# Shaping a helical minibinder against a beta flower domain

A tryptophan, with its broad indole ring, is the most distinctive residue of the site studied here. It lies in a loop of the target, a 4-fold beta flower domain-containing protein from an unclassified member of the Anaerolineae. The binder was a helical protein of 80 residues, edited in successive rounds, with each variant compared against the best design so far, the current lead. All structures and outcomes reflected a computational prediction of the interface, and none came from an experiment.

Target sequence: MEMTFYDHSVRPVAYSDDGIHIHRFSGHAIGHIHEESIYDYSGKHLGWFADGWVRDHSGRCVMFTDEAKGGPLKPWKGKQPTKIVKQNPPAKGVKKAKPKERKVLNAWAGLTGVQFFEWYCSL

Starting binder sequence: SPAERAARAAALRKELLRRIKAAIRKLERKIKAAGGATKDQQQMLVSLKYMYDIISKNDLALKYLQFYDEGVTLLEEAIQ

Folding the sequences together gives this model.
């Protein structure tokens, strides 16, 4: 199962070929999907993925896929760049605590998709 | 140097905001001349307005502004 993650900035941000690992188009592995959650490789909970929308912990939208239903008006989607050969993803760290309740707002967060991964990533 | 990156970011931010406003005005003129917006044109306006809002409300590092620069360039080309 293949999906592309877009934000409001026109360029596609990332993709998943397997519905599990998320890669930049440079090939770098940047996170992974488990059920309705997105984690980084240290196991930190980054946000939610449901109904084709990626949402942060405030419930605001960060990214969408072609399958997105509901949510704010979808931005224009730029052409996907050529995928560089994927790096092997790191081992998944032990999943850390996530919020008890998934909030759902139909508003955009003030983040690009790149900032979502970089800002919340544990380094 | 950090001072050089900060100066480049300030200049790029100002340039991006100017270019986004110009792109919105050009697109709105095309929509008016055609008597309505296509789905692509509606989505282009959404993207431009969101980018304007974020860039104008935040002190973004140069690398994030450069990401927006690529997106604005693609939109300018698509509006032609």
């Amino acid at each position: 199962m293949e999906m592309t993650f877009y934000d409001h900035s026109v360029r596609p941000v990332a993709y998943s070929d397997d519905g599990i690992h998320i890669h930049r188009f440079s090939g770098h592995a940047i996170g992974h999907i488990h059920e309705e959650s997105i984690y980084d490789y240290s196991g930190k909970h980054l946000g939610w993925f449901a109904d084709g929308w990626v949402r942060d912990h405030s419930g605001r939208c960060v990214m969408f896929t072609d399958e997105a239903k509901g949510g704010p008006l979808k931005p224009w989607k730029g052409k996907q760049p050529t995928k560089i050969v994927k790096q092997n993803p790191p081992a998944k760290g032990v999943k850390k605590a996530k919020p008890k309740e998934r909030k759902v707002l139909n508003a955009w967060a003030g983040l690009t998709g790149v900032q979502f991964f970089e800002w919340y990533c544990s380094l | 140097s950090p001072a050089e990156r900060a100066a480049r970011a300030a200049a790029l931010r100002k340039e991006l905001l100017r270019r986004i406003k110009a792109a919105i005005r050009k697109l709105e003129r095309k929509i008016k001349a055609a008597g309505g917006a296509t789905k692509d044109q509606q989505q282009m306006l959404v993207s431009l307005k969101y980018m304007y809002d974020i860039i104008s409300k935040n002190d973004l590092a140069l690398k994030y502004l450069q990401f927006y620069d690529e997106g604005v360039t693609l939109l300018e080309e698509a509006i032609q």

In the starting model, the binder's second helix ran past the target's L73, P75 and W76 and reached across to H8 and W108. Its third helix faced the target loop spanning H8 to R11, along with T112, V114 and Q115.

## The second helix and its surroundings

Round 1 combined the binder edits Q43K, N58P and Y68L, and predicted binding was essentially unchanged. Like the glutamine before it, K43 lay against the target's P75 and W76 and formed a hydrogen bond with W76 from backbone to backbone, an interaction that needs no particular side chain. Position 58, in a binder loop, made no lasting contact as either residue. On the third helix, L68 stayed against the target's S9 and T112 but gave up the tyrosine's hydrogen bond to H8, while the binder's Y64 gained contact with V114. The starting design remained the current lead.

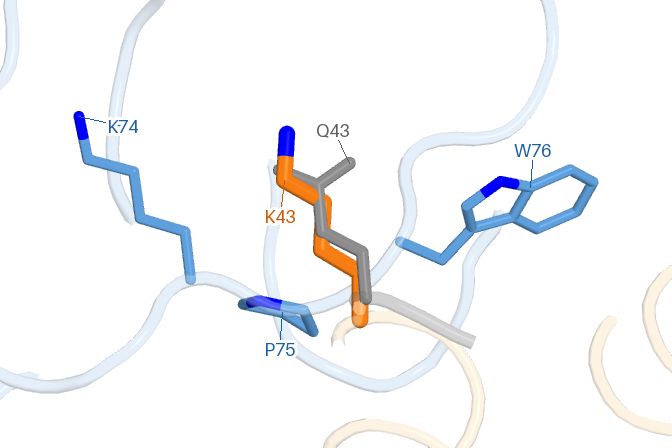
The Q43K edit beside the target's K74, P75 and W76, with the old side chain in gray, the new one in orange and target residues in blue. Only one of the repeated predictions is pictured each time, with dashes for its possible hydrogen bonds; some don't hold up in repeat predictions, and the text doesn't count them.

Round 2 introduced M51R, K63L and L74W, which made predicted binding weaker. The binder's M51 had rested against the target's S9, L74 had met V10, and K63 had held no regular contact. The variant could not be placed reliably on the target, so its new contacts were unknown. A buried charge at 51 or excess bulk at 74 could have been responsible, but the edits could not be separated.

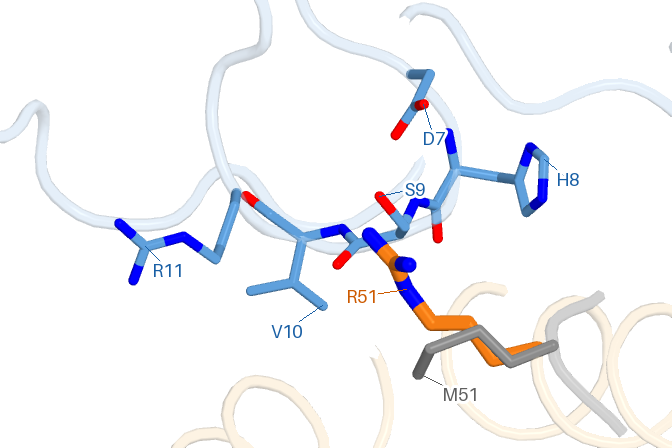
The M51R edit, with the variant overlaid on the earlier design's pose, near the target's D7, H8, S9, V10 and R11.

With M51W alone in round 3, predicted binding was reduced. The methionine's contact with the target's S9 gave way to an uncertain binding arrangement. Methionine is slender and flexible, and the space beside this loop may have been too narrow for a rigid indole, an explanation that would also cover the longer arginine.

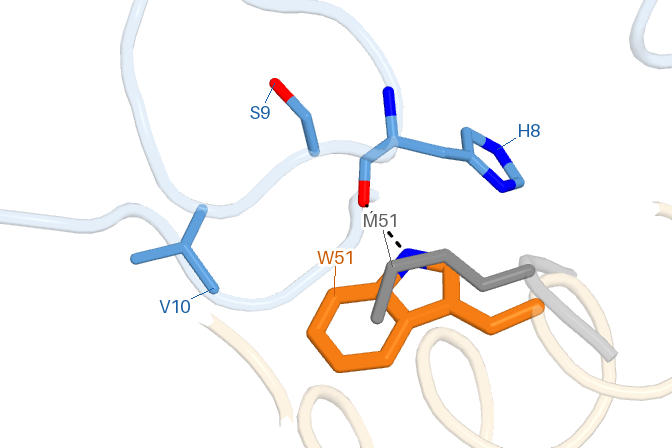
The M51W edit next to the target's H8, S9 and V10.

Round 4 tested R5E, and predicted binding was stronger. Position 5, on the binder's first helix, had no sustained contact with the target before or after, so the contacts did not explain the gain. Glutamate near the start of a helix generally suits the helix dipole, which offered one possible indirect cause. This variant became the current lead.

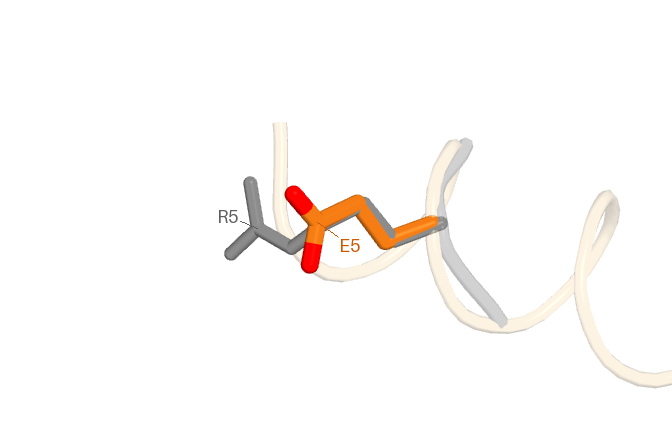
The R5E edit, with no target residue close enough to be drawn.

Q43W, in round 5, left predicted binding much weaker. The binder's Q43 had lain against the target's W76 and shared a backbone hydrogen bond with it, whereas the variant found no dependable placement. A bulky ring here may have prevented the two backbones from approaching closely.

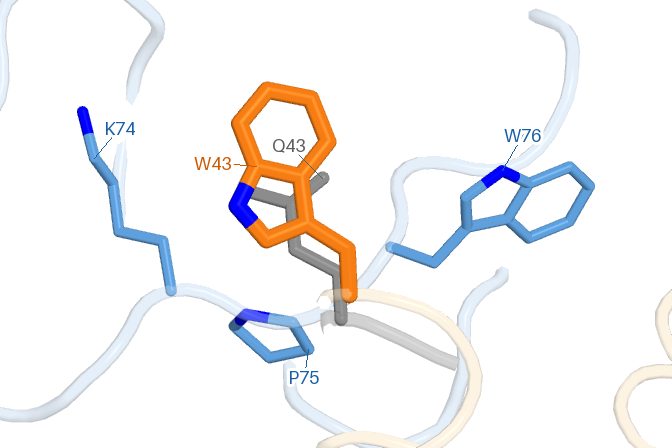
The Q43W edit beside the target's K74, P75 and W76.

Round 6 placed Q43E at the same position, and predicted binding stayed about level. E43 preserved the backbone hydrogen bond and touched the target's P75 as well as W76. Glutamine, glutamate and, alongside other edits, lysine had all been accommodated, suggesting that a flexible, slim shape mattered more than charge. The current lead kept Q43.

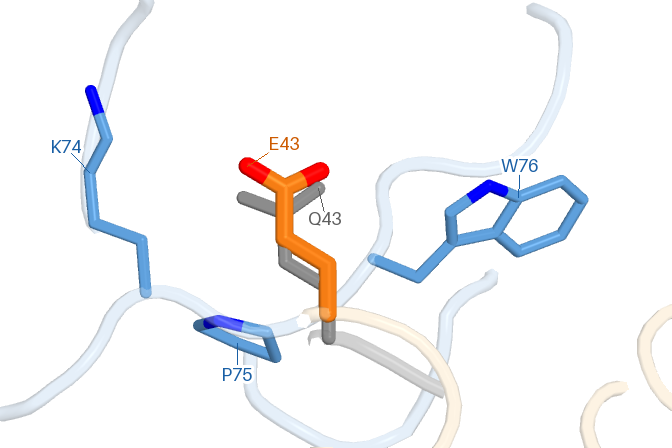
The Q43E edit beside the target's K74, P75 and W76.

## The third helix along the H8 to R11 loop

In round 7, the binder edit Y68F reduced predicted binding. Y68 had contacted the target's H8, S9 and T112 and hydrogen-bonded to H8; with phenylalanine, the complex was no longer modelled with confidence. Loss of the hydroxyl could not be the whole reason, since leucine also lacked it and had been tolerated in round 1. Perhaps a large ring suited this polar spot only when it brought a hydrogen bond, while a smaller side chain could do without one.

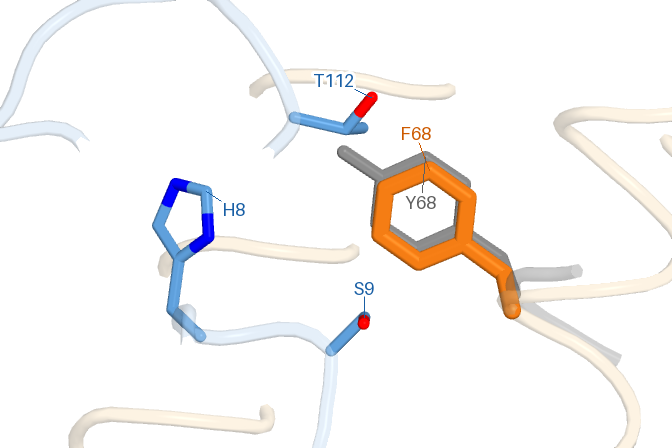
The Y68F edit among the target's H8, S9 and T112.

Predicted binding fell sharply when round 8 introduced L74F. The binder's leucine had made a hydrophobic contact with the target's V10, and no trustworthy pose emerged for its replacement. Both residues are nonpolar, so shape was the likelier problem. The tryptophan in round 2 was consistent with this position having little room for a ring.

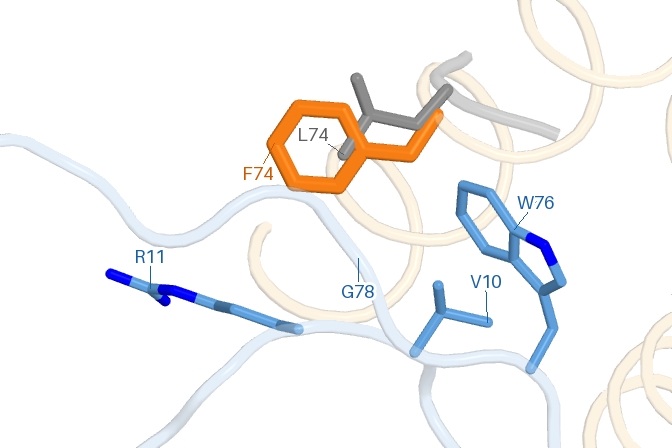
The L74F edit near the target's V10, R11, W76 and G78.

Round 9 paired F67D with Y68L, and predicted binding was greatly improved. The binder's F67 had lain across the target's S9, R11 and V114. D67 instead formed a salt bridge with R11 and a hydrogen bond with T112, placing a carboxylate where a positive charge and a polar partner could both engage it. L68 retained contact only with S9. The binder's Y64 now hydrogen-bonded to H8, as Y68 had done, and also settled against G110 and bonded to its backbone. Meanwhile, the binder's M51 lost its contact with S9, and L74 its hold on V10.

The gain plausibly came from this better-matched polar network. Y68L had brought no evident benefit in round 1, which pointed toward the aspartate, but F67D was never tested alone and the pair may have acted together. Both edits entered the current lead.

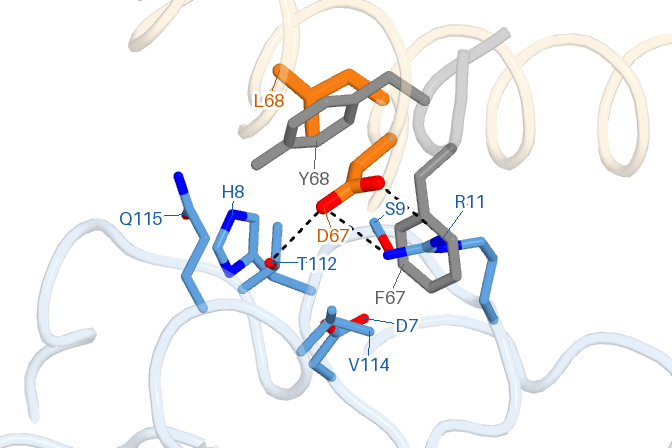
The F67D and Y68L edits, with target residues including H8, S9, R11, T112 and V114.

The edits of round 10 were M44I, L68M and G71H, and predicted binding was far weaker. In the current lead, M44 leaned on the target's W76, L68 met S9, and G71 only grazed S9, V10 and R11. The variant's position on the target was unresolved. Glycine lets a helix pass close to another surface, so histidine may have crowded the loop, although either of the other edits could have contributed.

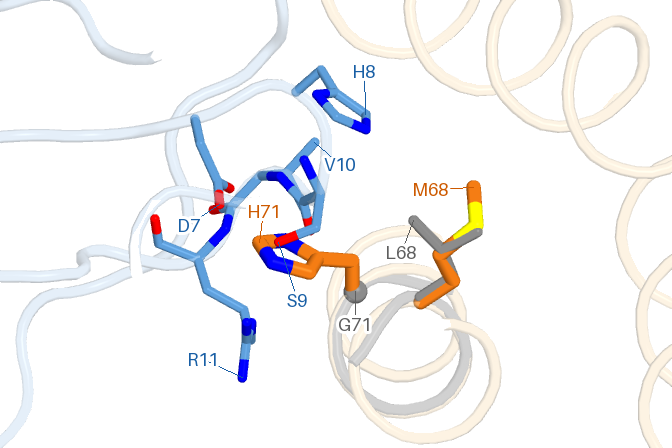
The G71H and L68M edits, with the variant overlaid on the earlier design's pose, along the target's D7 to R11.

## Around H8, W108 and the neighbouring surface

Round 11 brought together Y50F, Y64V and E70L, with a large reduction in predicted binding. The binder's Y50 had nestled against the target's H8 and W108. Y64 had bonded to H8 and the G110 backbone while covering G110, L111, T112 and Q115, and E70 had formed a salt bridge with R11. No convincing complex was obtained. Each edit removed a polar group, and the lost bonding capacity at 64 and 70 was a reasonable suspect, though no single edit could be blamed.

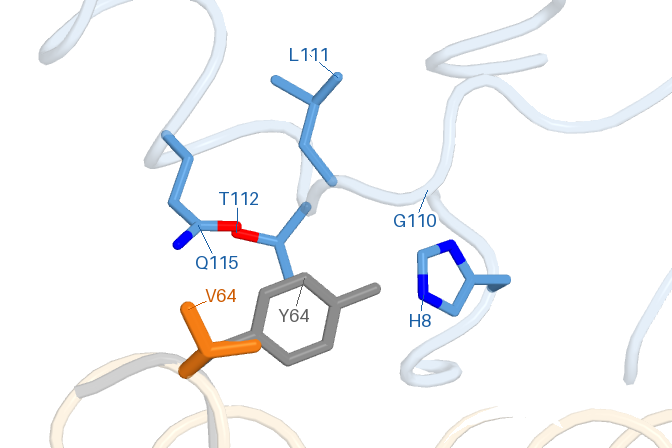
The Y64V edit, with the variant overlaid on the earlier design's pose, near the target's H8, G110, L111, T112 and Q115.

D53S, in round 12, made no appreciable difference to predicted binding. Neither aspartate nor serine at this second-helix position engaged the target consistently. The hydrogen bond from the binder's Y64 to the target's G110 backbone disappeared, which suggested that it was dispensable. The edit was not carried forward.

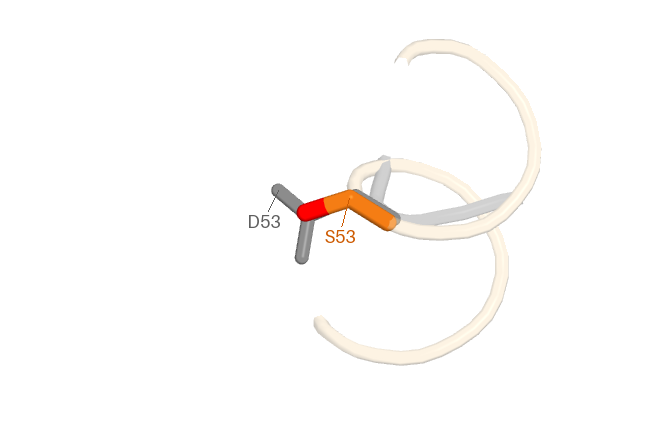
The D53S edit, with no target residue near enough to be shown.

Round 13 examined Y50L, for which predicted binding was weaker. L50 still touched the target's H8 and W108, and the binder's V46 and I54 gained contacts with P75 and H8, respectively. However, the binder's D40 lost contact with W76, and Y64 lost its hydrogen bonds to both H8 and G110. The tyrosine at 50 may therefore have helped set the binder's position, with the smaller leucine allowing a shift that disturbed bonds on the neighbouring helix.

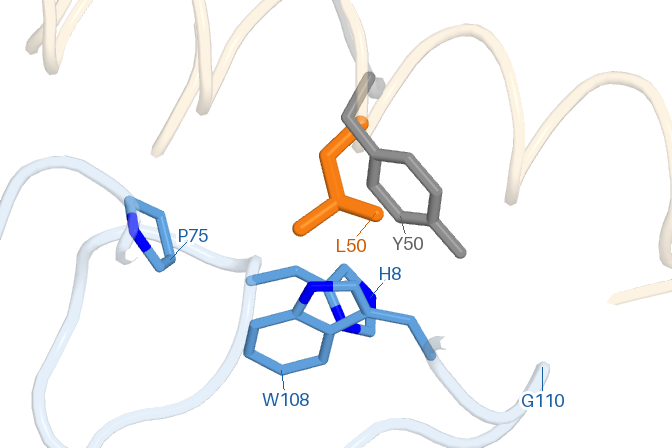
The Y50L edit near the target's H8, P75, W108 and G110.

After Y64K in round 14, predicted binding was greatly reduced. The tyrosine had combined hydrogen bonding to the target's H8 and G110 with broad contact across G110, L111, T112 and Q115, while the lysine variant had no well-defined pose. Lysine can donate hydrogen bonds but offers no flat ring, and valine in round 11 offered neither feature. The position appeared to need both the tyrosine's surface and its polar tip.

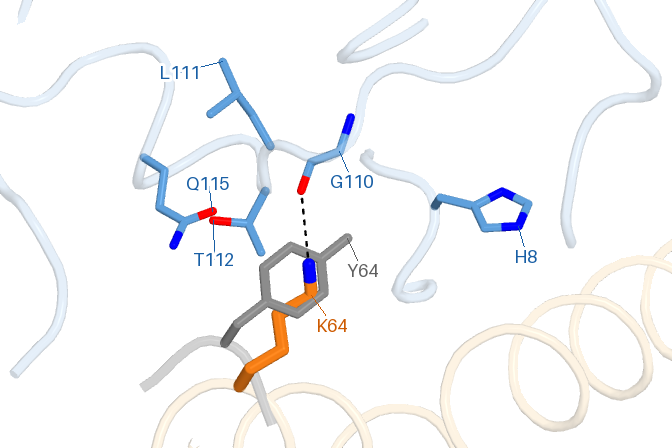
The Y64K edit among the target's H8, G110, L111, T112 and Q115.

## The flanks of R11 and W76

Round 15 combined the binder edits N58G, T73Q and L74M, and predicted binding was improved. Positions 58 and 73 had no persistent target contact in either design. L74 had by then only brushed the target's V10, R11, W76 and G78, whereas M74 rested against R11. The bond from the binder's Y64 to the G110 backbone was again lost. A flexible, unbranched methionine could plausibly follow the arginine side chain where rings had fitted poorly, but the other edits might have helped through the binder's own structure. All three passed into the current lead.

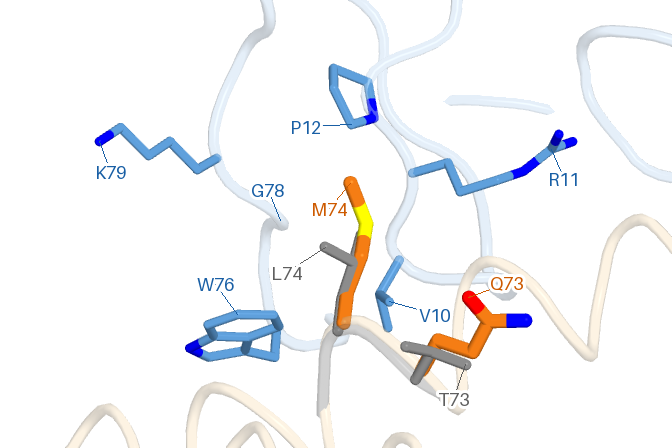
The L74M and T73Q edits, with target residues including V10, R11, P12, W76 and G78.

In round 16, S47F, Y50W and Y64H together made predicted binding much weaker. The binder's S47 had hydrogen-bonded to the backbone of the target's W76, Y50 had met H8 and W108, and Y64 had bonded to H8 while also contacting L111, T112 and Q115. The variant could not be positioned with any certainty. Phenylalanine could not make the serine's bond, tryptophan added bulk, and histidine had less reach than tyrosine, so any of them might have contributed.

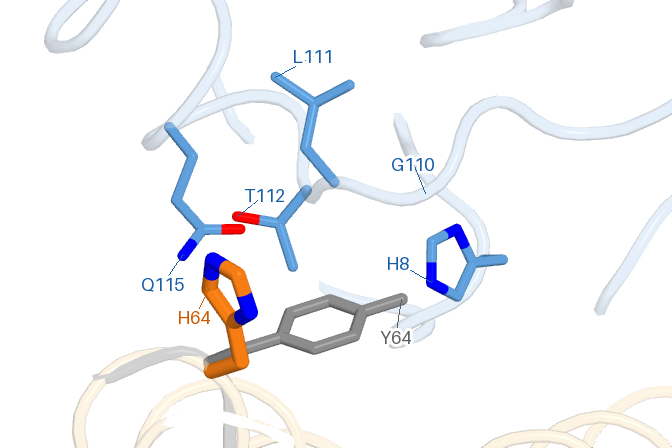
The Y64H edit, with the variant overlaid on the earlier design's pose, near the target's H8, G110, L111, T112 and Q115.

## The assembled interface

The best design overall came from round 15 and carried R5E, N58G, F67D, Y68L, T73Q and L74M. Its predicted binding was much stronger than that of the starting design, and its interface was modelled with confidence. It also showed a salt bridge between the binder's unedited K63 and the target's E118.

Final binder sequence: SPAEEAARAAALRKELLRRIKAAIRKLERKIKAAGGATKDQQQMLVSLKYMYDIISKGDLALKYLQDLDEGVQMLEEAIQ

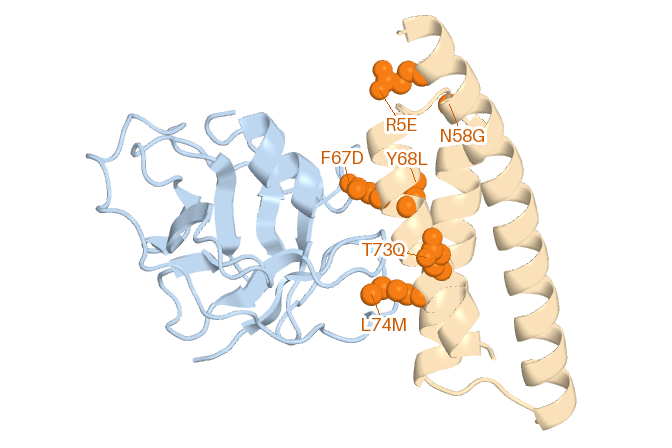
The whole final complex, with the target in pale blue, the binder in pale orange and the side chains that differ from the start as orange spheres.

The predictions favored a binder that enclosed the target's W76 between two helices, using D40, Q43, M44, L75 and A78, with V46 against the target's L73. The backbone of W76 was engaged by the binder's backbone at 43, where a slim side chain of varying charge sufficed, and by a small polar serine at 47. Around the target's H8, they favored tyrosines at binder positions 50 and 64, the first also meeting W108 and the second bonding to H8 while covering L111, T112 and Q115. The target's R11 was best matched by carboxylates at 67 and 70 and a flexible methionine at 74, with D67 also bonding to T112 and L68 lying against S9.

The predictions disfavored tryptophan at binder positions 43 and 51, phenylalanine at 68 and 74, leucine at 50 and lysine at 64. Less certainly, because those edits came in groups, they argued for keeping 47 and 71 small and 70 acidic. Overall, they favored polar groups matched to specific partners on the target, and little added bulk where the helices approached its loops.